Student: The target is a MotA/TolQ/ExbB proton channel domain-containing protein from Treponema, and the binder is a 66-residue minibinder. The sequences we begin from are these.
Target sequence: MRLIEFINLGGPLNWVLAAILCFCFCQCLERGIYFFQTRKGSKNDVLKRLQEKTAPFAALPEEVRQKEFVKESTLLYYEMNRGLWLLNFISAVSPSIGLLGTVTGLIGSFSKMAEVGAAVNIQDLSGGIWEAMLTTAFGMIISIPALLCYRTFKRIIEKRMMLMDLYGQECGKAAGQMQG
Starting design: QVVIIKGQAVVVEVAYRYGEEAIRRLERRRGGDPEGREVVRRARRFLREVHRALYSFIIIHFILAA

Predicted complex (target, then binder):
Amino acid sequence: MRLIEFINLGGPLNWVLAAILCFCFCQCLERGIYFFQTRKGSKNDVLKRLQEKTAPFAALPEEVRQKEFVKESTLLYYEMNRGLWLLNFISAVSPSIGLLGTVTGLIGSFSKMAEVGAAVNIQDLSGGIWEAMLTTAFGMIISIPALLCYRTFKRIIEKRMMLMDLYGQECGKAAGQMQG
Amino acid sequence: QVVIIKGQAVVVEVAYRYGEEAIRRLERRRGGDPEGREVVRRARRFLREVHRALYSFIIIHFILAA
């Protein structure tokens, strides 16, 4: 497999896409490890961390408890979301960067054709545009796994936030029972 | 995502119109020559094929975004 030759065929935009691919892979791996380490039942379970951080406020008035609960749950939400917007951004933009490469190649090839006139060989024209079209294919190859990872991680976050909300409701019930 | 896909479609249409204008300039120069008419015909077919391929990529991107 000649990855360096493939990347050089598409010009400098392919090098940009290769850098994005490396960053995307690293980001997906780092987030995947984070979610595995913070899974339910693990030492770093997100719900257990919320419970530990909100336990000192259990004796305080309901208004203060709710404010601190919202604060702590929001901090955990941002921790879980760290870097995920970049995956969504990459999935949306990588195909456009690839398309830009093809469009500039198309414009360049037909601009030369218009200037030269009769000397243009269709094989020369198609060869140049073929190289540019590889950048679009590369952009799509980056986009698909980035989007799948983003949606998977967002689904996990949604489930964890729902569990945090249920904990907040049960915490209010427990405080009411103890007072009664 | 829909805004990005609409932008992709606009960029592809602009490039297609540029390619057509380039072909019209070539046709004005070479339209009286049978060899020139064949070159123009082949260039038009190639432009249409590229345009179709680029729209296929946009459709794939739209399906993935959905």
How does this design sit on the target?

Tutor: It lays two helices against two helical stretches of the target, residues 91 to 116 and 122 to 151, which are joined by a short loop. On binder helix 1, Gln8 hydrogen-bonds to the target's Ser96 and rests on Leu99. Val11, Val12 and Ala15 cover Leu99 and Val103, Tyr18 reaches Ile107 and Ser111, Ala22 and Ile23 meet Phe110, and Leu26 meets Met113 and Gly117. On binder helix 2, Phe46 lies on the target's Leu125, Ser126 and Ile129, Leu47 on Leu106 and Phe110, Phe57 on Thr136 and Met140, and Leu64 on Ile144. The surface is mostly greasy, with a few polar spots.

Student: How do we know whether a substitution helps?

Tutor: We have only predictions. The structures are computed, and so is every effect on binding, taken from how a structure prediction model scores the interface; nothing here is measured, and whether any of these designs really binds is unknown.

Student: Then let's begin with R29S + V39A, one substitution on helix 1 and one on helix 2. What happens?

Tutor: The pair is predicted to be tolerated, ranking about level with the starting design, which stays the working design. Arg29's side chain hydrogen-bonds to the backbone of the target's Ala114 and Glu115, and Ser29 loses that. Residue 39 has no steady contact as Val or as Ala. Perhaps the arginine's bonds add little here, though the paired change can't prove it.

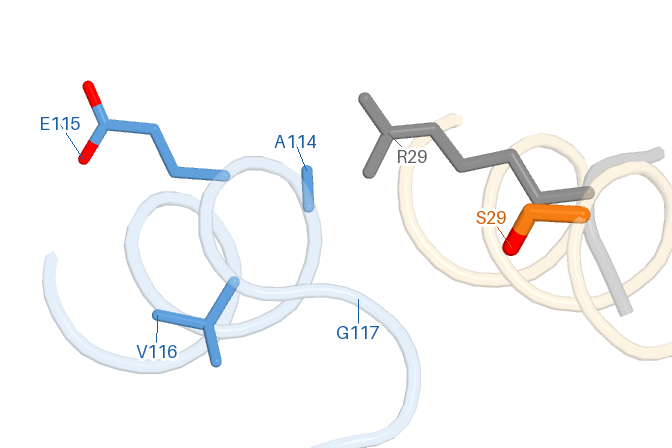
Close-up of R29S, with the old side chain in gray, the new one in orange and the target's Ala114, Glu115, Val116 and Gly117 in blue. In every panel, a dashed line is a polar contact in that particular model; the text follows the consensus of the predictions, so the two can differ.

Student: Next is Q8E + L64M, near the start of helix 1 and the end of helix 2.

Tutor: This round ranks higher, and both substitutions enter the working design. Glu8 keeps the hydrogen bond to the target's Ser96 and the contact with Leu99, and now also rests on Ser96. Met64 holds Ile144 and adds Ser143. A long, nonpolar methionine plausibly suits that patch, but the round doesn't separate the two changes.

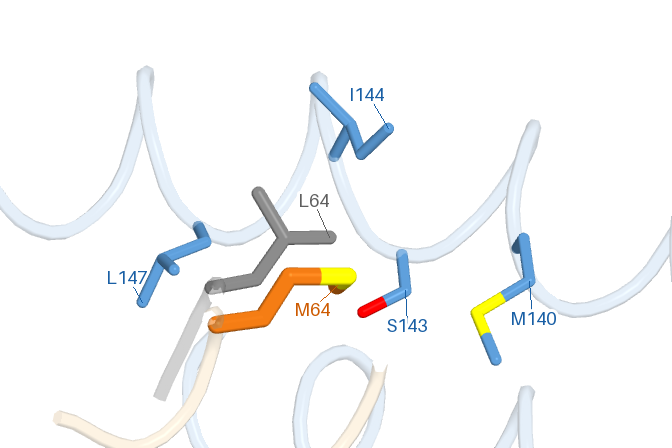
Close-up of L64M beside the target's Met140, Ser143, Ile144 and Leu147.

Student: What about Y18F + R30V, both on helix 1?

Tutor: No real change is predicted, so the working design stays as it was. Phe18 still lies on the target's Ile107 and Ser111 but gives up tyrosine's hydrogen bond to Ser111. Val30 trades arginine's hydrogen bond to the backbone of Ala118 for nonpolar contact with the same residue. The ring's contact may matter more than its hydroxyl group.

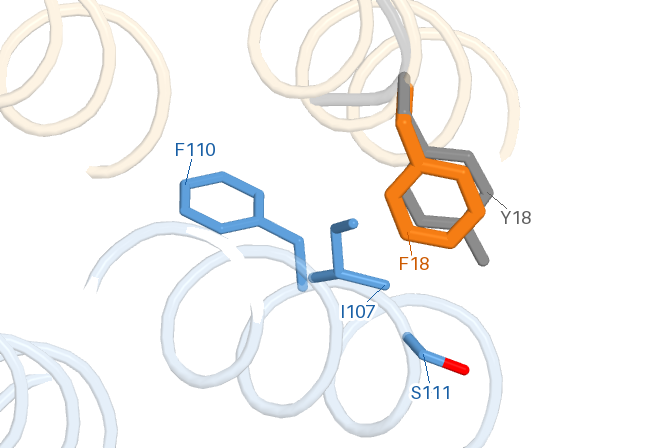
Close-up of Y18F beside the target's Ile107, Phe110 and Ser111.

Student: R30V comes back, now as R30V + R42Q + A66Q. Residue 42 is on helix 2, and 66 is the last residue.

Tutor: This trio is predicted to be advantageous, and all three become part of the working design. Val30 again rests on the target's Ala118, and Gln42 keeps arginine's contact with Ile122. At residue 66, where alanine only grazes Arg151, the binder's backbone now hydrogen-bonds to it. Swapping arginine for valine beside a small nonpolar alanine is sensible chemistry, yet R30V brought no gain in the previous round, so the credit stays open.

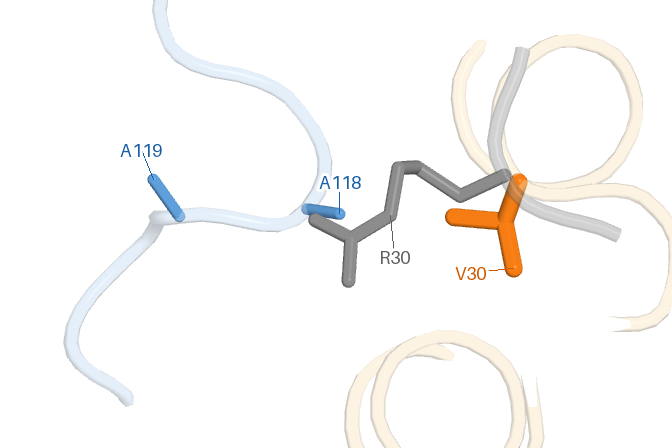
Close-up of R30V beside the target's Ala118 and Ala119.

Student: Now E8K + A22E, both on helix 1.

Tutor: It ranks lower, and the working design is kept. Glu8's side chain hydrogen-bonds to Ser96 of the target, while Lys8 keeps only the contact with Leu99. Ala22 sits snugly on Phe110, whereas Glu22 has just loose contact there. A charged side chain probably suits that greasy ring poorly, though either substitution could carry the loss.

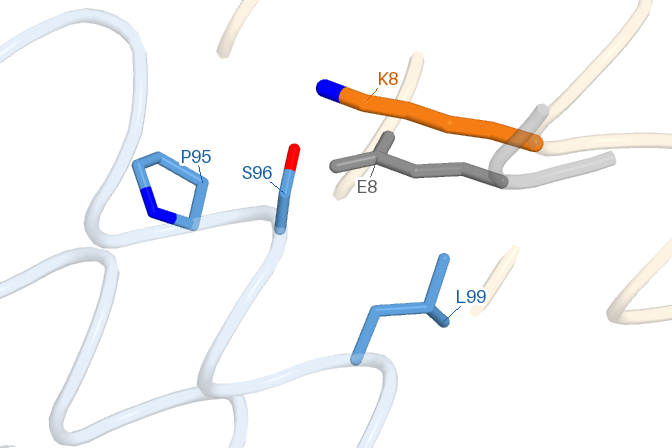
Close-up of E8K beside the target's Pro95, Ser96 and Leu99.

Student: I23W + L47Y + H61L puts two larger aromatics in the middle and a leucine near the end of helix 2. How does that do?

Tutor: It is predicted to be severely damaging, so none of it is kept. In the working design, Ile23 and Leu47 both lie on the target's Phe110, Leu47 also touches Leu106, and His61 rests on Pro95 and hydrogen-bonds to the backbone of Ala92. The model can't place the altered binder with confidence, so there are no reliable new contacts to explain the drop or to say which change is to blame.

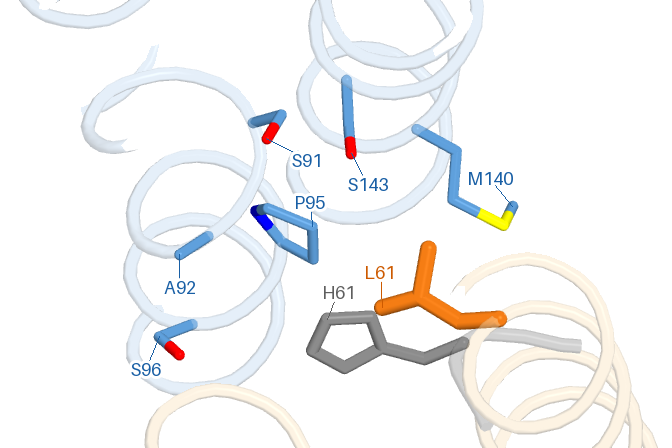
Close-up of H61L beside the target's Ser91, Ala92, Pro95, Ser96, Met140 and Ser143.

Student: And L26K + L47I + M64K, with two lysines and a reshaped nonpolar side chain?

Tutor: Again a large predicted loss, and the working design is unchanged. Lys26 swaps leucine's contact with the target's Met113 and Gly117 for hydrogen bonds to the backbone of residues 116 to 118. Ile47 keeps Phe110 but loses Leu106. Lys64 hydrogen-bonds to Ser143 and to the backbone of Ser91, and touches Leu147, but no longer rests on Ile144. The new polar contacts evidently don't make up for what is lost; burying two charges among nonpolar side chains may be the cost.

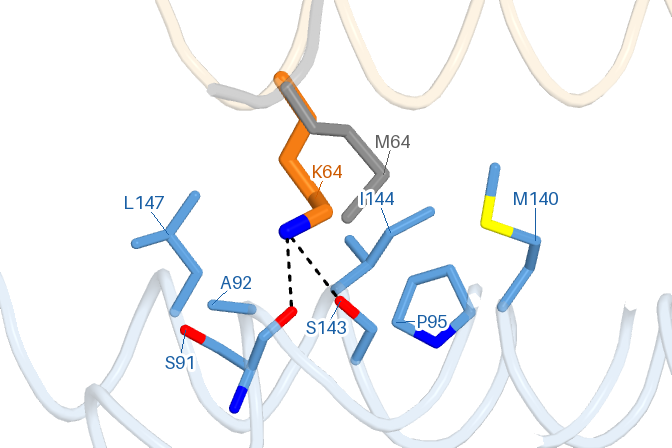
Close-up of M64K beside the target's Ser91, Ala92, Pro95, Met140, Ser143, Ile144 and Leu147.

Student: I60T + Q66T is a change near the end of helix 2 plus one at the last residue.

Tutor: This is expected to be a weaker binder, and it is set aside. Thr60 still touches the target's Met140, but neighbouring Phe57 lets go of that methionine, and residue 66 loses its backbone hydrogen bond to Arg151. Threonine is smaller and more polar than isoleucine, which may loosen the fit around Met140, but the Q66T change could matter as much.

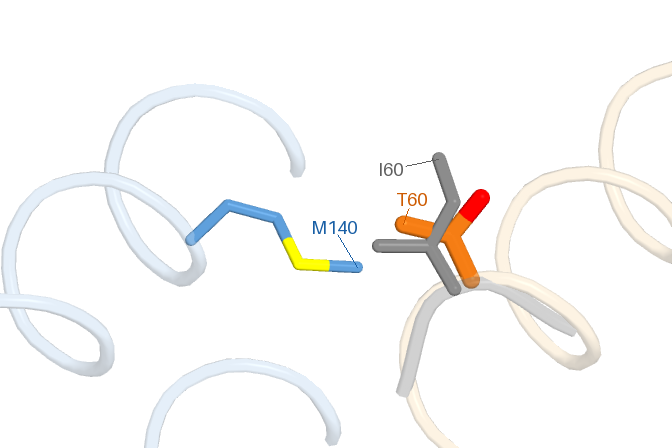
Close-up of I60T beside the target's Met140.

Student: What does V39K + F46L do, both on helix 2?

Tutor: It is predicted to bind better, and both substitutions join the working design. Val39 only brushes the target's loop, while Lys39 hydrogen-bonds to the backbone of Ala118 and Val120 and rests on Ile122. Leu46 touches the same Leu125, Ser126 and Ile129 as the phenylalanine did. The contacts point to lysine, whose long polar side chain can serve exposed loop backbone, but the round doesn't isolate it.

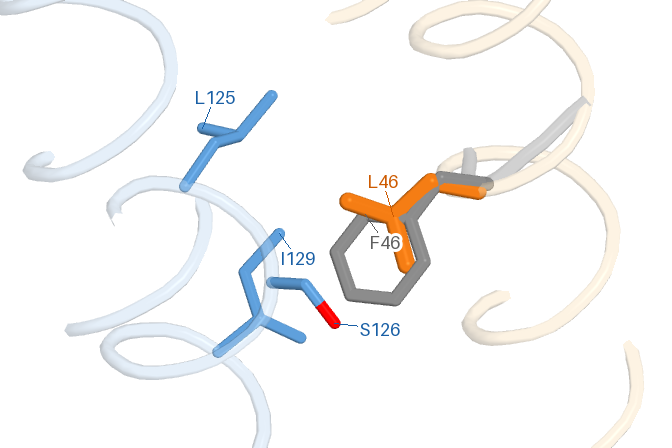
Close-up of F46L beside the target's Leu125, Ser126 and Ile129.

Student: Y18F returns, this time as I4M + Y18F, both on helix 1.

Tutor: The prediction is essentially flat, so the working design stands. Met4 settles on the target's Ala92, which Ile4 only skims. Phe18 loses the hydrogen bond to Ser111 but keeps Ile107 and Ser111 and adds Phe110, while Glu8 drops a bond to the backbone of Ser96. Small gains and losses may simply offset each other.

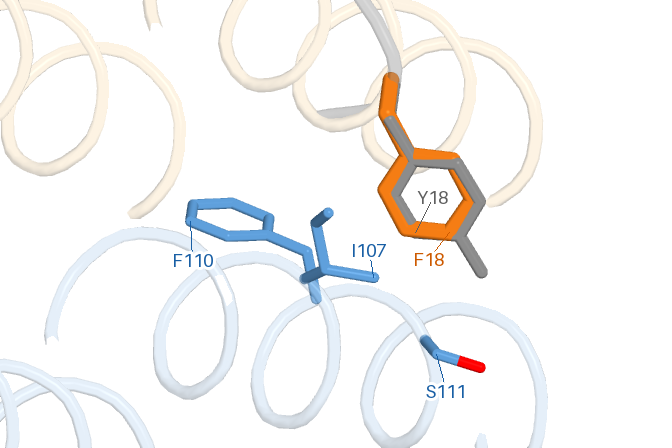
Close-up of Y18F, paired with I4M, beside the target's Ile107, Phe110 and Ser111.

Student: Next comes Q1S + F57H, at the first residue and well along helix 2.

Tutor: The round brings a predicted gain, and both are carried forward. His57 keeps the contacts with the target's Thr136 and Met140, adds Pro95 and Leu99, and its side chain hydrogen-bonds to the backbone of Pro95. Ser1 has no steady contact, and Gln1 had hardly any. Histidine is aromatic yet polar, so it can plausibly do both jobs here, which makes it the likelier source of the gain.

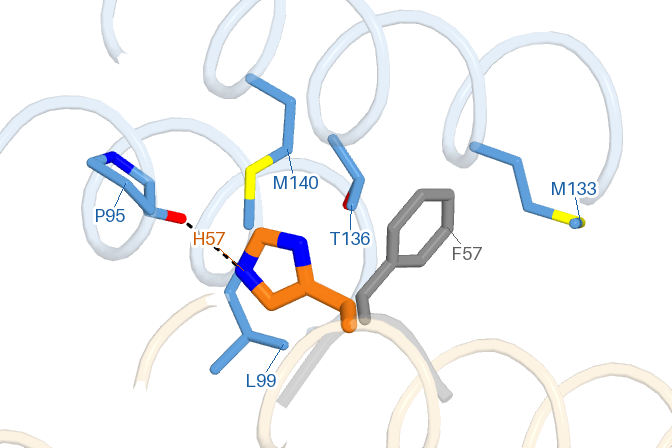
Close-up of F57H beside the target's Pro95, Leu99, Met133, Thr136 and Met140.

Student: Now E8K + M64F, with lysine at residue 8 once more.

Tutor: It ranks lower and is not kept. Lys8 this time holds the same contacts with the target's Ser96 and Leu99 as glutamate, so they don't explain a loss there. Phe64 keeps Ile144 and Leu147 but loses Met140, Ser143 and the backbone hydrogen bond to Arg151, although Ala65 forms one instead. The stiffer aromatic side chain may fit this patch less well than flexible methionine.

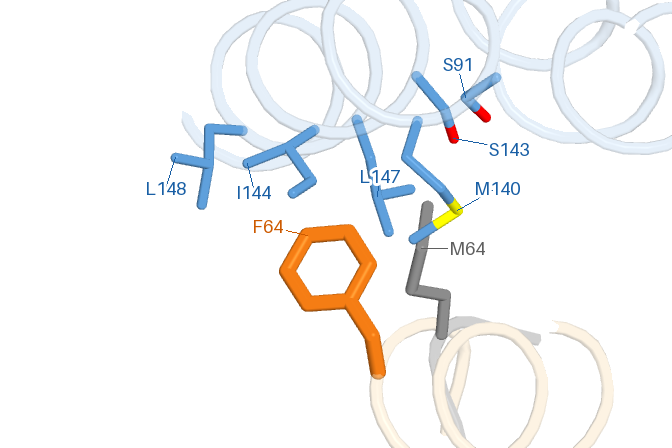
Close-up of M64F beside the target's Ser91, Met140, Ser143, Ile144, Leu147 and Leu148.

Student: Y18G + K39A trims a side chain on each helix. What then?

Tutor: The pair is predicted to be damaging, so the working design keeps Tyr18 and Lys39. Gly18 has no side chain and loses every steady contact with the target's Ile107, Phe110 and Ser111. Ala39 loses the hydrogen bonds to the loop backbone and nearly all contact with Ile122. Lost side-chain contact at both places fits the result, but the shares can't be divided.

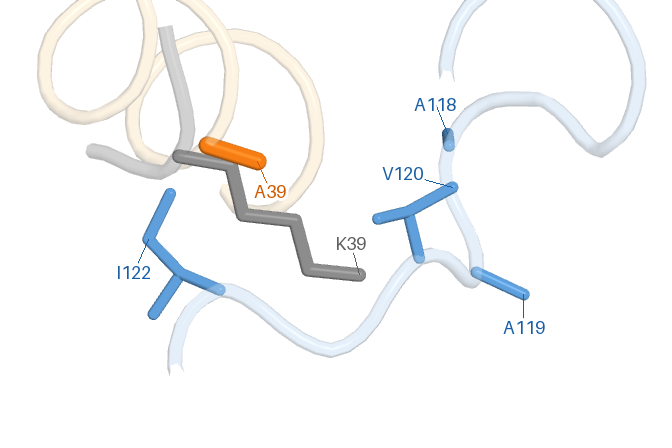
Close-up of K39A beside the target's Ala118, Ala119, Val120 and Ile122.

Student: How about V12Q + A43R, a polar residue on helix 1 and a large charged one on helix 2?

Tutor: It is expected to be a weaker binder and is dropped. Gln12 gives up valine's contact with the target's Leu99. Arg43 gains Met113, Ile122 and Leu125 and a hydrogen bond to the backbone of Val120, but Lys39 loses its own bond to Val120 and its contact with Ile122, and Val30 loses Ala118. The bulky arginine may be crowding out contacts that already worked.

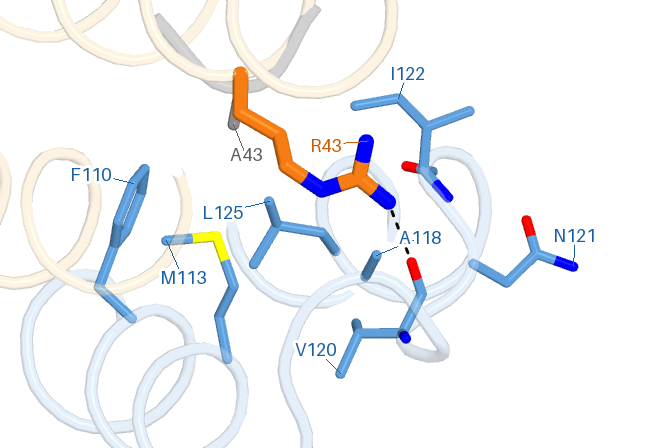
Close-up of A43R beside the target's Phe110, Met113, Ala118, Val120, Asn121, Ile122 and Leu125.

Student: Then Y18F + I60L, on helix 1 and helix 2?

Tutor: Both are tolerated in the prediction, with no meaningful shift and no update. Phe18 keeps the target's Ile107, Phe110 and Ser111 without the hydrogen bond, and Leu60 stays on Met140. Leucine and isoleucine are similar in size and equally nonpolar, which fits the flat result.

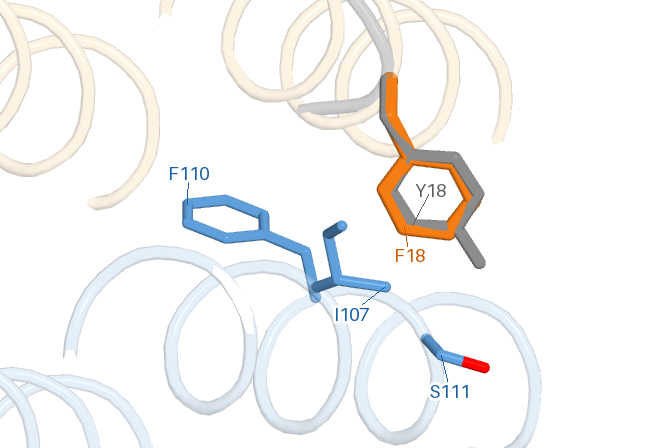
Close-up of Y18F, paired with I60L, beside the target's Ile107, Phe110 and Ser111.

Student: Does adding a third change matter, as in Y18F + R29K + I60L?

Tutor: Hardly; it ranks about even, and the working design stays. Lys29 makes the same hydrogen bond to the backbone of the target's Ala114 as arginine, as one long, positively charged side chain replaces another. Leu60 again holds Met140, and Phe18 keeps Ile107 and Ser111 but not Phe110.

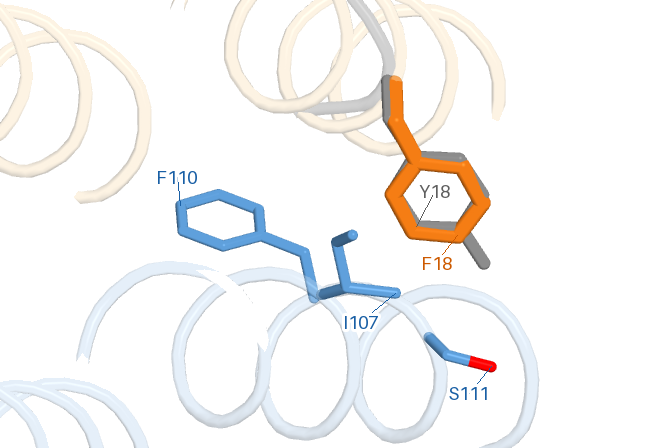
Close-up of Y18F, paired with R29K and I60L, beside the target's Ile107, Phe110 and Ser111.

Student: I4M + Y18F was tried before His57 arrived. What does it do on the present working design?

Tutor: It is neutral here too, and nothing is carried forward. Met4 now reaches the target's Ala92, Val93 and Ser96, while Phe18 keeps its three neighbours and loses the hydrogen bond to Ser111. The extra methionine contact may be too near the edge to count for much, though that is only a guess.

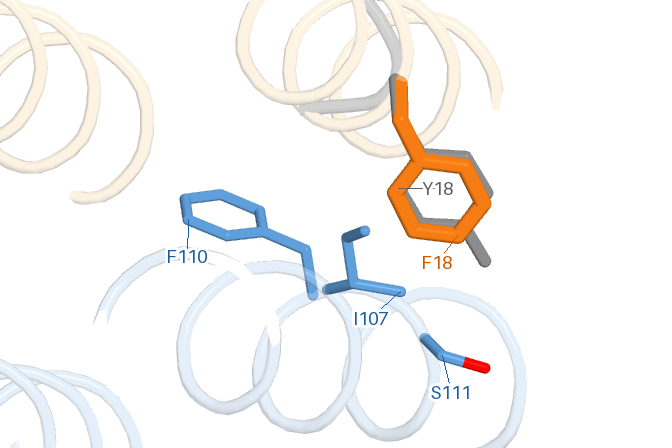
Close-up of Y18F, paired with I4M on the later working design, beside the target's Ile107, Phe110 and Ser111.

Student: So which design comes out on top?

Tutor: The best is the working design that took in Q1S + F57H, and it is predicted to bind far better than the start. It also carries Q8E, L64M, R30V, R42Q, A66Q, V39K and F46L.
Final design: SVVIIKGEAVVVEVAYRYGEEAIRRLERRVGGDPEGREKVRQARRLLREVHRALYSHIIIHFIMAQ

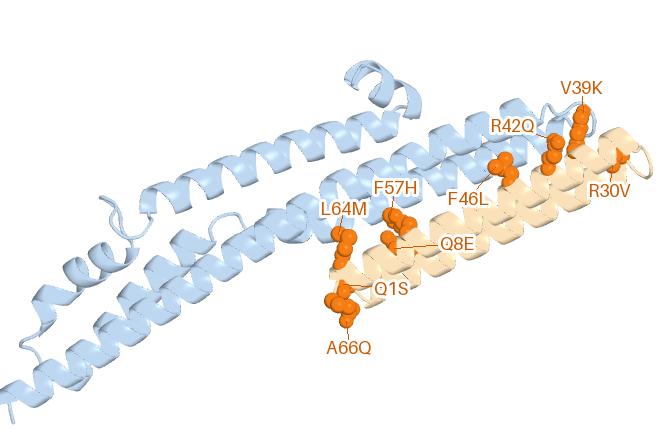
The whole final complex, with the target in pale blue, the binder in pale orange and the side chains that differ from the start as orange spheres.

Student: What does this target want from a binder?

Tutor: Above all, the predictions favor nonpolar side chains along the greasy grooves. On helix 1, that means Val12 on the target's Leu99, small Ala22 and Ile23 on Phe110, and Leu26 near Met113. On helix 2, it means Leu46 on Leu125 and Ile129, Leu47 on Leu106 and Phe110, residue 60 on Met140 as isoleucine or leucine, and flexible Met64 around Ile144. Residue 18 seems to want an aromatic ring: phenylalanine is tolerated every time, while glycine appears only in a losing round.

Student: And the polar spots?

Tutor: They are few and specific. Glu8 meets Ser96, Lys39 the backbone of the 118 to 120 loop, and His57 the backbone of Pro95, while residue 66 offers its own backbone to Arg151. Residue 29 looks flexible, since neither serine nor lysine shifts the ranking.

Student: What should a designer avoid?

Tutor: The predictions speak against charge at residues 22, 26 and 64, a polar side chain at 12 or 60, and lysine at 8, which is in two losing rounds. They also give no support for bulk at 23 or 43, or for replacing Leu47. Each of these came with other changes, so treat them as leads worth testing alone.